# Tuning a nanobody against acetylglutamate kinase

The target is acetylglutamate kinase from Alphaproteobacteria: MMSRLIPHHAAPPSLADLDTIAAAAFAEIPEELRRHVADVLIRVEDFPDEDVEREMELESPFDLLGLYRGSAMDIHAFGGVPGSVDMILLYRRPILDYWCETGEDLSTLVRHVLIHEIGHHFGLSDDDMSRIEDEV

The starting nanobody, numbered sequentially along its chain, is: EVQLVESGGGVVQPGGSLRLSCAASGSGMVVEKMYWYRQAAGIERELIATIGILGPTDYVDSVKGRFTISRDNSENTMYLQMNSLRAEDTGLYYCAAYIYRGDILNAYWGQGTLVTVSS

In silico complex, binder last:
Amino acid sequence: MMSRLIPHHAAPPSLADLDTIAAAAFAEIPEELRRHVADVLIRVEDFPDEDVEREMELESPFDLLGLYRGSAMDIHAFGGVPGSVDMILLYRRPILDYWCETGEDLSTLVRHVLIHEIGHHFGLSDDDMSRIEDEV
Amino acid sequence: EVQLVESGGGVVQPGGSLRLSCAASGSGMVVEKMYWYRQAAGIERELIATIGILGPTDYVDSVKGRFTISRDNSENTMYLQMNSLRAEDTGLYYCAAYIYRGDILNAYWGQGTLVTVSS
């Protein structure tokens, strides 16, 4: 069993708190990665919606911490629609659950989720992803 | 399919050393936080060491100073260097890890490797 109890004597981080953390974490992502996503929106939601759960065939909504939705890149390849932007969704409840289980720093965890979703979407190798996630 | 496979267990005399390995096999994966547990006969499985993806480590007091956890992220392999082994270190040693497959993050366990400390 991989579990750890974290004392809970204050309100857990809110959606707005994670918005703030995500913005700061995005600014710390290496330039090589950030340049791929110069025009991306970051949204924080509590859980994946039902369409995402079904589409990704999730066994649990807690299994998905973030998701890159690259509609603007796909549309651009096929003659894109003006005004469309990519979106990175961060899922608050799965992130907080992982945070409590692992004892990682929350800001660091959010940065790793962002790096993972961006890297995965742009086809970085597993080795590249591991090295980038090890670095600040 | 993702698997965690422990190795390096065996029989050693008190005061001896062993080095355990835990290799994650599979493609399309990113290994996150990793753990070593042990289970002695008749006792519940006990967490003994952890290592985060950035390298921070933690240890239970009974192994602190004697055991060292480390990882090689390029090989998706974690190690436990066990020095100054004692009879009470005898048990089945498990690795565990959180692993991404694509965008999905799950916990995985190995089957364990046996360590016996006896003269």

All structures and binding outcomes here are computational estimates, and none has been measured.

## Variant 1

What does Tyr98→Arg + Tyr100→Arg + Ile104→Ser do to the binder's third binding loop, CDR3?

Prediction: The variant ranks lower than the starting design, which remains the reference, meaning the best design so far. Three largely hydrophobic side chains become charged or polar, but neither design docks reliably, so contacts cannot explain the loss.

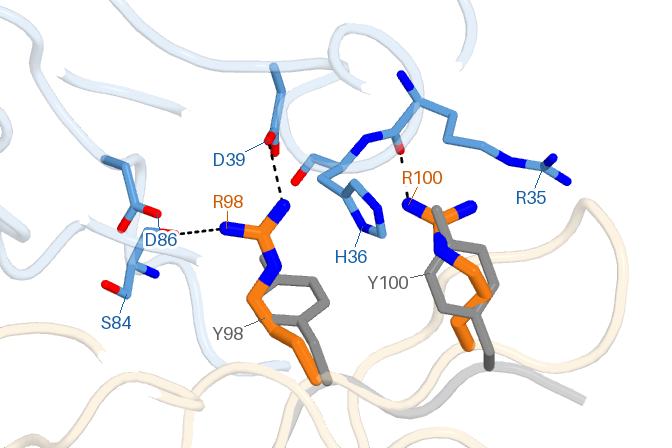
Tyr98→Arg + Tyr100→Arg near target Arg35, Asp39 and Asp86, with the old binder overlaid on the new pose; old side chains are gray, new ones orange and target residues blue. Dashes in these pictures mark polar contacts in a single prediction; some don't hold up in repeat predictions, and the text doesn't count them.

## Variant 2

How does the binder fare with Ile53→Arg + Ala97→Met + Tyr100→Gln?

Prediction: It comes out behind. CDR2 gains a charge, while CDR3 gains bulk at one position and loses a ring at another. With no dependable placement on the target, the cause stays open.

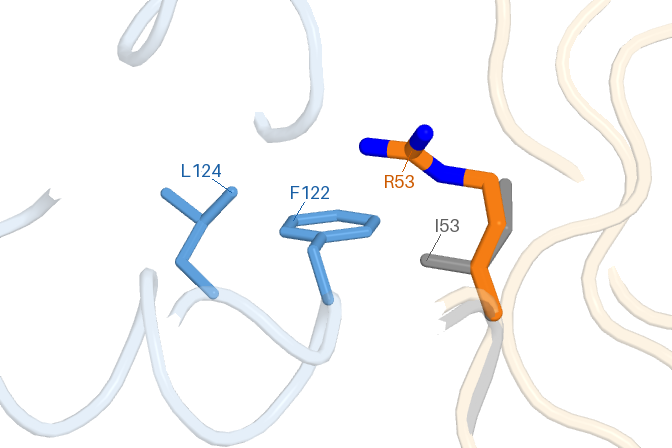
Ile53→Arg near target Phe122 and Leu124, with the old binder overlaid on the new pose.

## Variant 3

What follows from Gly102→Asp + Leu105→Phe in CDR3?

Prediction: Predicted affinity falls, and the starting design stays the reference. Aspartate restricts the backbone more than glycine, and phenylalanine needs more room than leucine, but the docking is too uncertain to blame either.

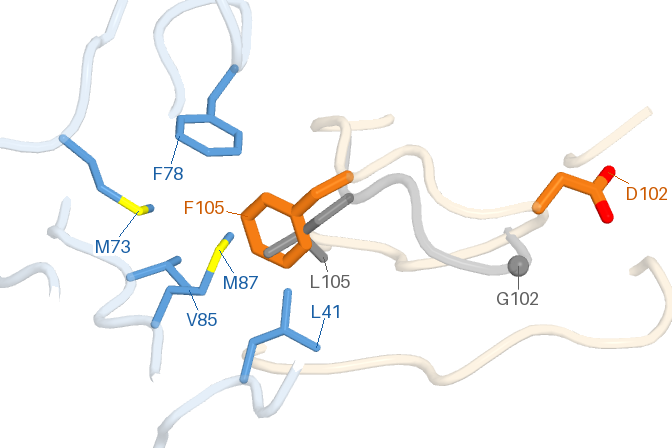
Gly102→Asp + Leu105→Phe near target Leu41, Met73 and Phe78, with the old binder overlaid on the new pose.

## Variant 4

Does Met29→Phe + Tyr35→Leu, in CDR1, help or hurt?

Prediction: The variant ranks far higher and becomes the reference. The binder now takes a well-defined position, although its Phe29 only grazes target Asp126 and its Leu35 only grazes target Thr102. Such light contacts hardly explain the gain. An effect on loop shape is possible, and neither replacement can be credited alone.

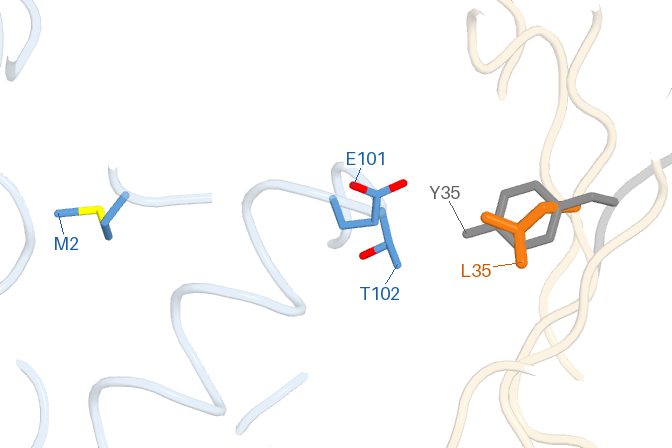
Tyr35→Leu beside target Met2, Glu101 and Thr102.

## Variant 5

Where does Tyr98→Asn + Tyr100→His + Ile104→Tyr leave the binder?

Prediction: It lands far behind. In the reference, binder Tyr98 rests against target Tyr98, Glu101 and Thr102, binder Tyr100 against target His116, and binder Ile104 against target Met56 and Leu58. The variant has no reliable placement, perhaps because it disturbs these CDR3 packing sites together.

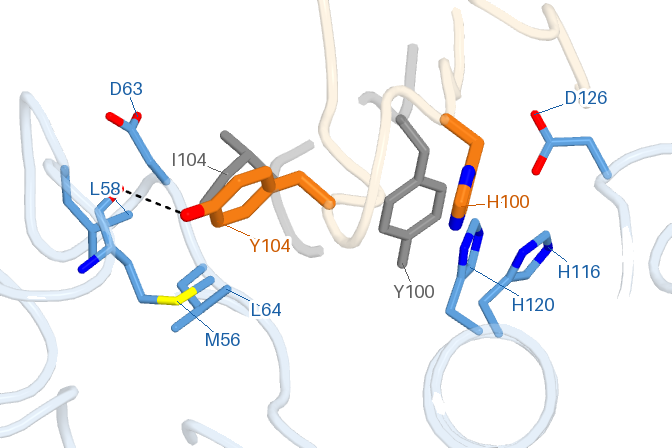
Tyr100→His + Ile104→Tyr with target Met56, Leu58 and His116.

## Variant 6

What is the effect of Tyr98→Arg + Asp103→Ser?

Prediction: Predicted affinity falls sharply, and the docking becomes uncertain. Binder Asp103 lies against target Leu67 and hydrogen-bonds to target His120, despite sitting near the target's negative Glu117. Serine removes that repulsion but may be too short to keep the contacts. The change at position 98 could also contribute.

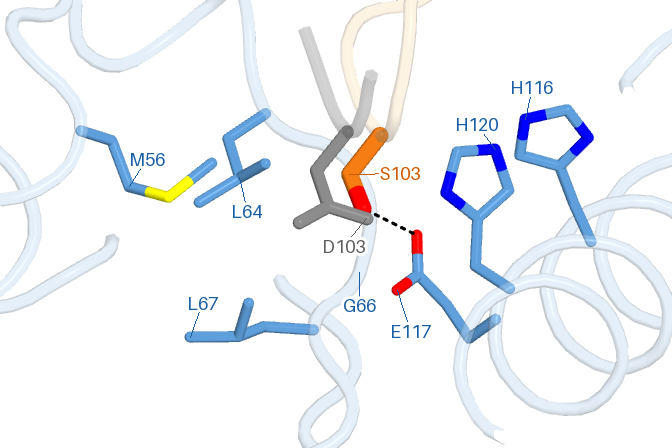
Asp103→Ser among target Leu67, Glu117 and His120.

## Variant 7

How does Lys33→Leu + Asp103→Glu compare with the reference?

Prediction: It ranks far lower, with no settled binding position. Leucine cannot reproduce the salt bridge from CDR1's Lys33 to target Glu104. The longer glutamate may also carry its negative charge closer to target Glu117, so either replacement could be costly.

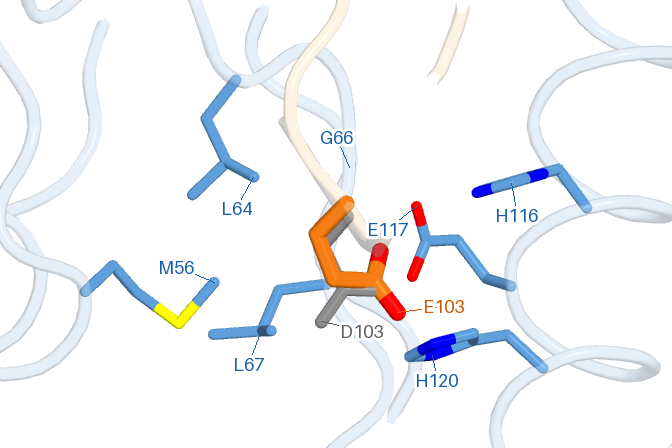
Asp103→Glu with target Leu67, Glu117 and His120.

## Variant 8

What happens with Tyr100→Trp + Gly102→His?

Prediction: The variant comes out far behind. Both CDR3 positions meet target His116 in the reference, Tyr100 through packing and Gly102 through a backbone hydrogen bond. Enlarging both may crowd this target helix, though the variant's placement is too doubtful to confirm it.

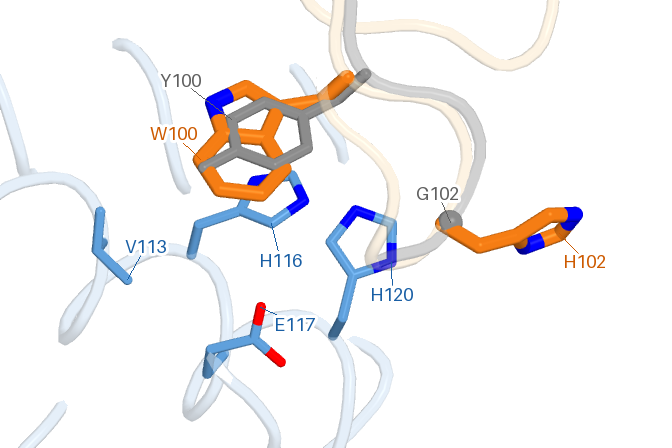
Tyr100→Trp + Gly102→His beside target Val113, His116 and His120.

## Variant 9

Which way does Leu54→Asn + Tyr100→Gln move the binder?

Prediction: Predicted affinity falls steeply. In the reference, CDR2's Leu54 leans on target Asp134 and binder Tyr100 on target His116. The polar amides may cover these surfaces less well, and no convincing complex emerges.

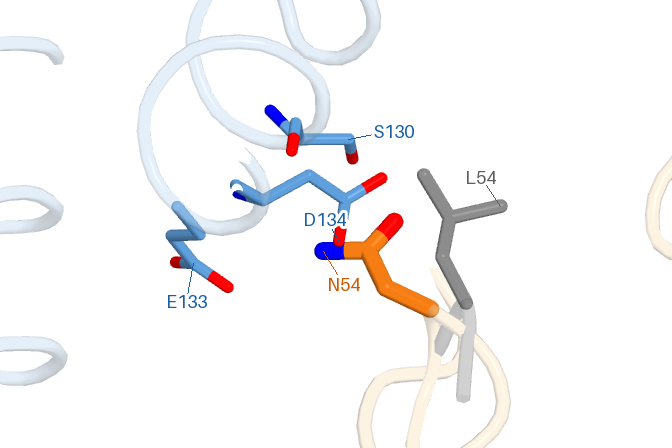
Leu54→Asn near target Ser130, Glu133 and Asp134, with the variant overlaid on the earlier pose.

## Variant 10

What comes of Tyr98→Arg + Tyr100→Ser?

Prediction: The variant ranks about level, so the reference stays. Binder Arg98 packs against target Tyr98 and His112 and forms a salt bridge with target Glu104, while binder Ser100 only brushes target His116 and Asp126.

The binder also shifts. Among other changes, its Glu32 gains a hydrogen bond to target His116 and its Leu105 leaves target Leu65. Gains and losses appear to cancel, suggesting that neither tyrosine is indispensable.

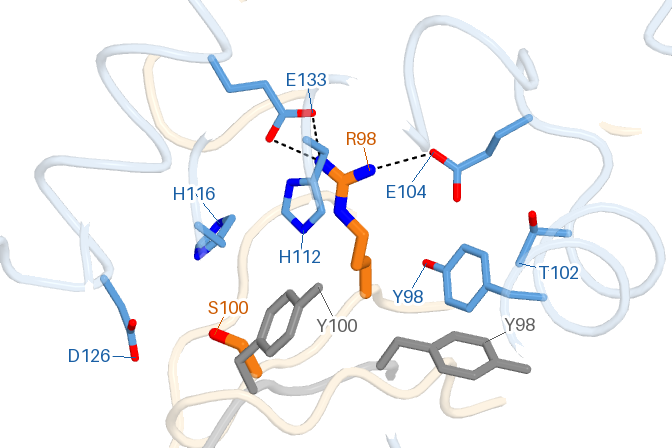
Tyr98→Arg + Tyr100→Ser with target Tyr98, Glu104, His112 and His116.

## Variant 11

How does Gly28→Pro + Leu54→Tyr + Tyr100→Phe, spanning all three loops, turn out?

Prediction: It ranks far lower and loses its defined placement. Binder Gly28 has no steady target contact, but proline could distort CDR1. Tyrosine may fit poorly where binder Leu54 meets target Asp134, while phenylalanine keeps a ring for target His116. The individual effects cannot be separated.

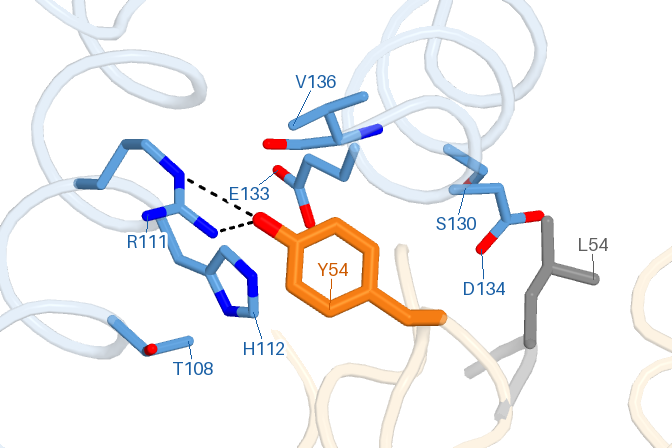
Leu54→Tyr near target Arg111, Glu133 and Asp134.

## Variant 12

Does Lys33→His + Pro56→Arg change the ranking?

Prediction: The variant comes out ahead and becomes the reference. Binder His33 gives up lysine's salt bridge to target Glu104, but hydrogen-bonds to target Tyr98 and packs against target Tyr98, Thr102 and Glu104.

In CDR2, where proline makes no lasting contact, Arg56 takes over the salt bridge and hydrogen-bonds to the backbone of target Gly103. Together, the replacements plausibly broaden the interface while preserving its charge pairing.

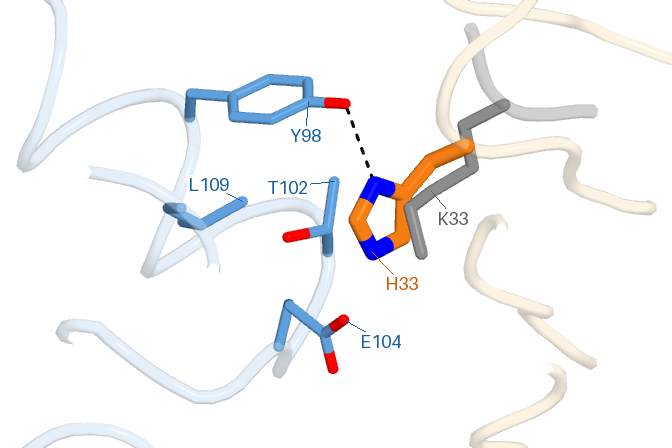
Lys33→His beside target Tyr98, Thr102 and Glu104.

## Variant 13

What does Val30→Arg + Leu35→Tyr + Tyr98→Arg do?

Prediction: Predicted affinity rises sharply, and all three replacements carry forward. Binder Arg30 keeps valine's contact with target Asp126, reaches target Met129 and hydrogen-bonds to target Ser130. The restored Tyr35 hydrogen-bonds to target Glu101, which leucine scarcely reaches. Binder Arg98 still lies against target Tyr98 and adds salt bridges to target Asp63 and Glu101.

Elsewhere, binder Glu32 gains a hydrogen bond to target His112 and escapes the like charge of target Glu133, while binder Phe29 and His33 lose backbone hydrogen bonds. A closer match to this acidic surface probably explains the joint gain.

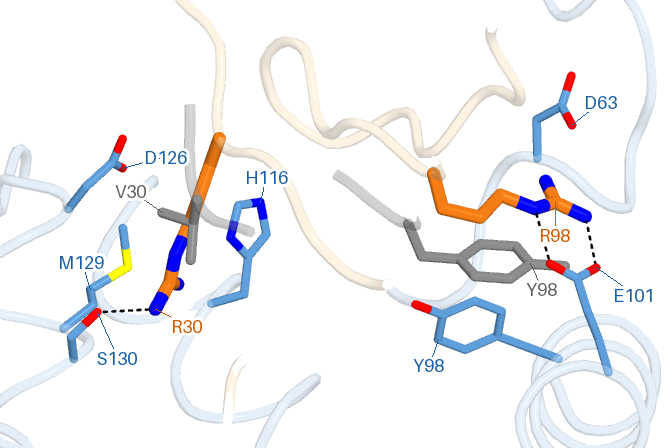
Val30→Arg + Tyr98→Arg with target Asp63, Glu101, Asp126 and Ser130.

## Variant 14

How does the binder respond to Glu32→Asp + Tyr100→Ala?

Prediction: It drops far behind and no longer docks reliably. Aspartate keeps the charge of binder Glu32 but may fall short of target His112, and alanine removes the ring that rests on target His116.

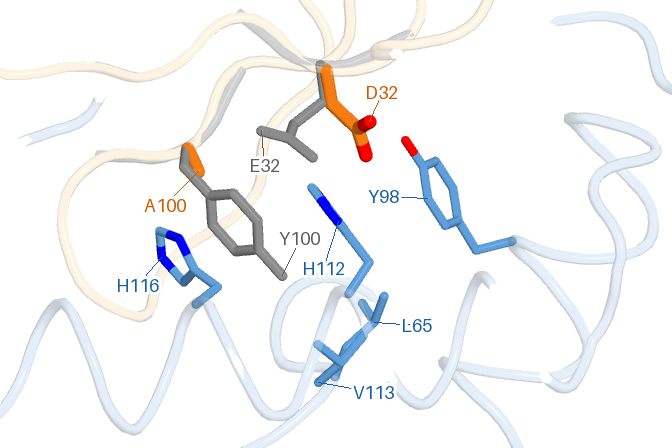
Glu32→Asp + Tyr100→Ala near target His112 and His116, with the variant overlaid on the earlier pose.

## Variant 15

Where does Arg30→Ser + Tyr100→Phe rank?

Prediction: Predicted affinity is essentially unchanged, and the reference stays. Binder Ser30 trades arginine's contacts for a hydrogen bond to target Asp126, and Phe100 still meets target His116, although binder Arg98 loses its bridge to target Asp63. Neither the long side chain at 30 nor the hydroxyl at 100 seems essential.

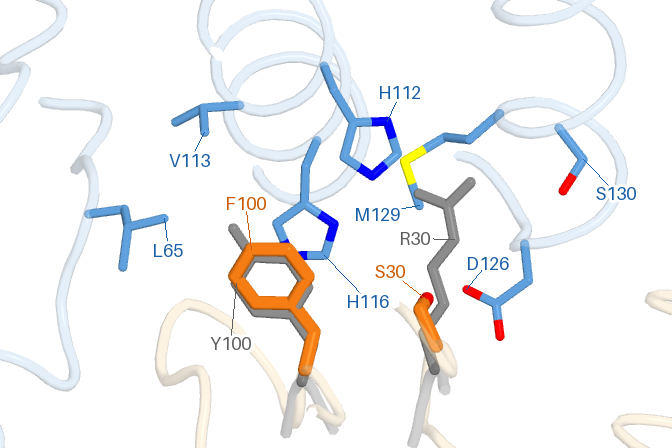
Arg30→Ser + Tyr100→Phe with target His116, Asp126 and Ser130.

## Variant 16

What results from Glu32→Ser + Arg56→Tyr + Gly102→Arg?

Prediction: The variant ranks far lower, and its placement is unresolved. Each original residue makes a hydrogen bond: Glu32 to target His112, Arg56 to the backbone of target Gly103, and Gly102, through its own backbone, to target His116. Disturbing any of these could matter.

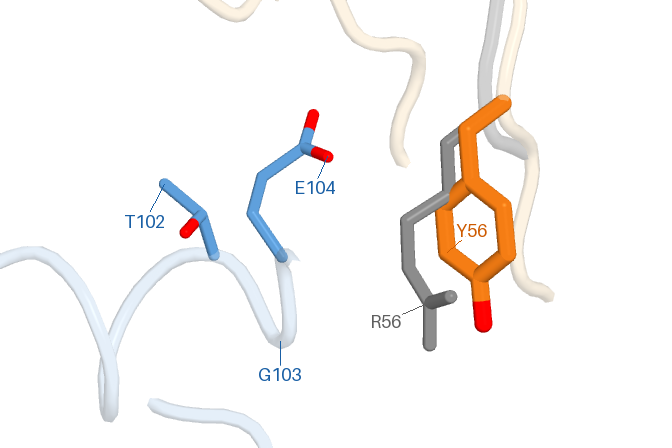
Arg56→Tyr near target Thr102, Gly103 and Glu104, with the variant overlaid on the earlier pose.

## Variant 17

Is Gly52→Tyr + Leu105→His a gain or a loss?

Prediction: Predicted affinity falls a long way, leaving no trustworthy complex. CDR2's Gly52 just grazes target Glu104, so a ring may not fit there. Binder Leu105 nestles against target Leu65 and Tyr98 and forms a backbone-to-backbone hydrogen bond with target Asp63. The more polar histidine may suit that hydrophobic patch poorly.

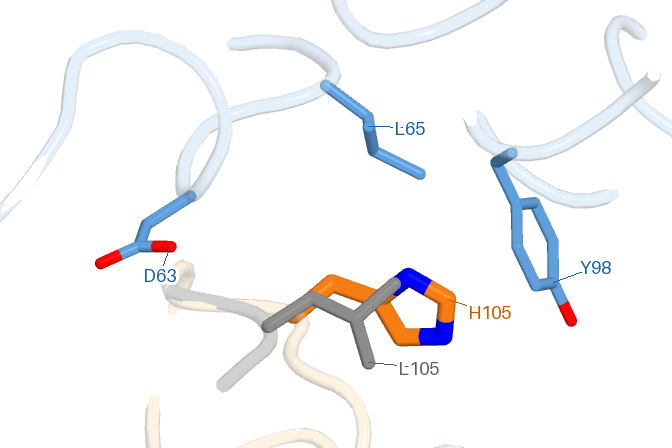
Leu105→His beside target Asp63, Leu65 and Tyr98.

## Variant 18

What about Gly52→Ser + Leu105→Asp at the same positions?

Prediction: This variant also comes out far behind, without a clear docking position. Aspartate would swap leucine's hydrophobic packing for a negative charge near target Asp63. Even a small side chain at binder position 52 may share the blame.

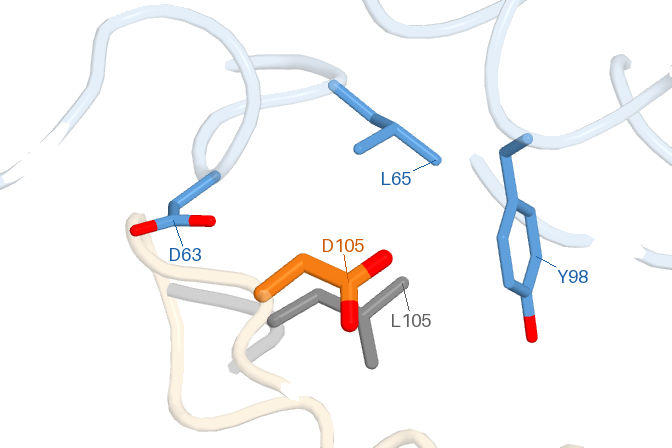
Leu105→Asp near target Asp63, Leu65 and Tyr98, with the variant overlaid on the earlier pose.

## What the target wants from a binder

Variant 13 is the best design overall and ranks far higher than the start. It carries Met29→Phe + Val30→Arg + Lys33→His + Pro56→Arg + Tyr98→Arg, with position 35 back to tyrosine.

Its sequence is: EVQLVESGGGVVQPGGSLRLSCAASGSGFRVEHMYWYRQAAGIERELIATIGILGRTDYVDSVKGRFTISRDNSENTMYLQMNSLRAEDTGLYYCAARIYRGDILNAYWGQGTLVTVSS

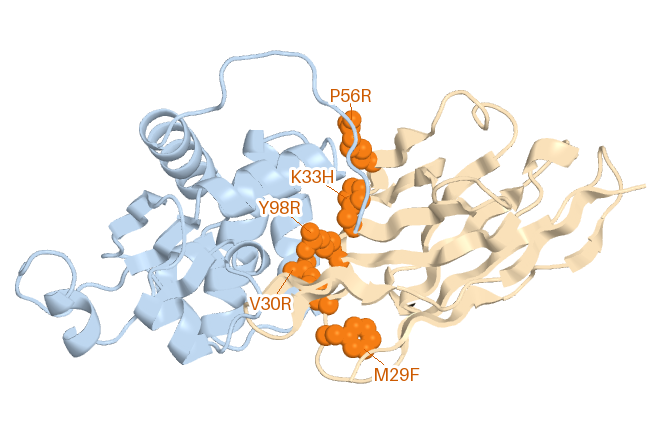
The final complex, with the target pale blue, the binder pale orange and side chains that differ from the start as orange spheres.

The predictions favor positive charges and hydrogen-bond donors facing the target's acidic surface: binder Arg98 at target Asp63 and Glu101, Tyr35 at target Glu101, and His33 and Arg56 around target Thr102 to Glu104. They also favor a glutamate at binder position 32 that reaches target His112, and leucine at 54 against target Glu133. Binder Phe29 accompanies a large gain, though its own role is unclear, and position 30 accepts arginine or serine.

In CDR3, the predictions favor tyrosine or phenylalanine at 100 and glycine at 102 against target His116, aspartate at 103 beside target Leu67, and aliphatic residues at 104 and 105 over target Met56, Leu58 and Leu65. They disfavor enlarging binder Gly52 or Gly102, shortening Glu32 and making Leu105 polar, although each warning rests on replacements made in combination.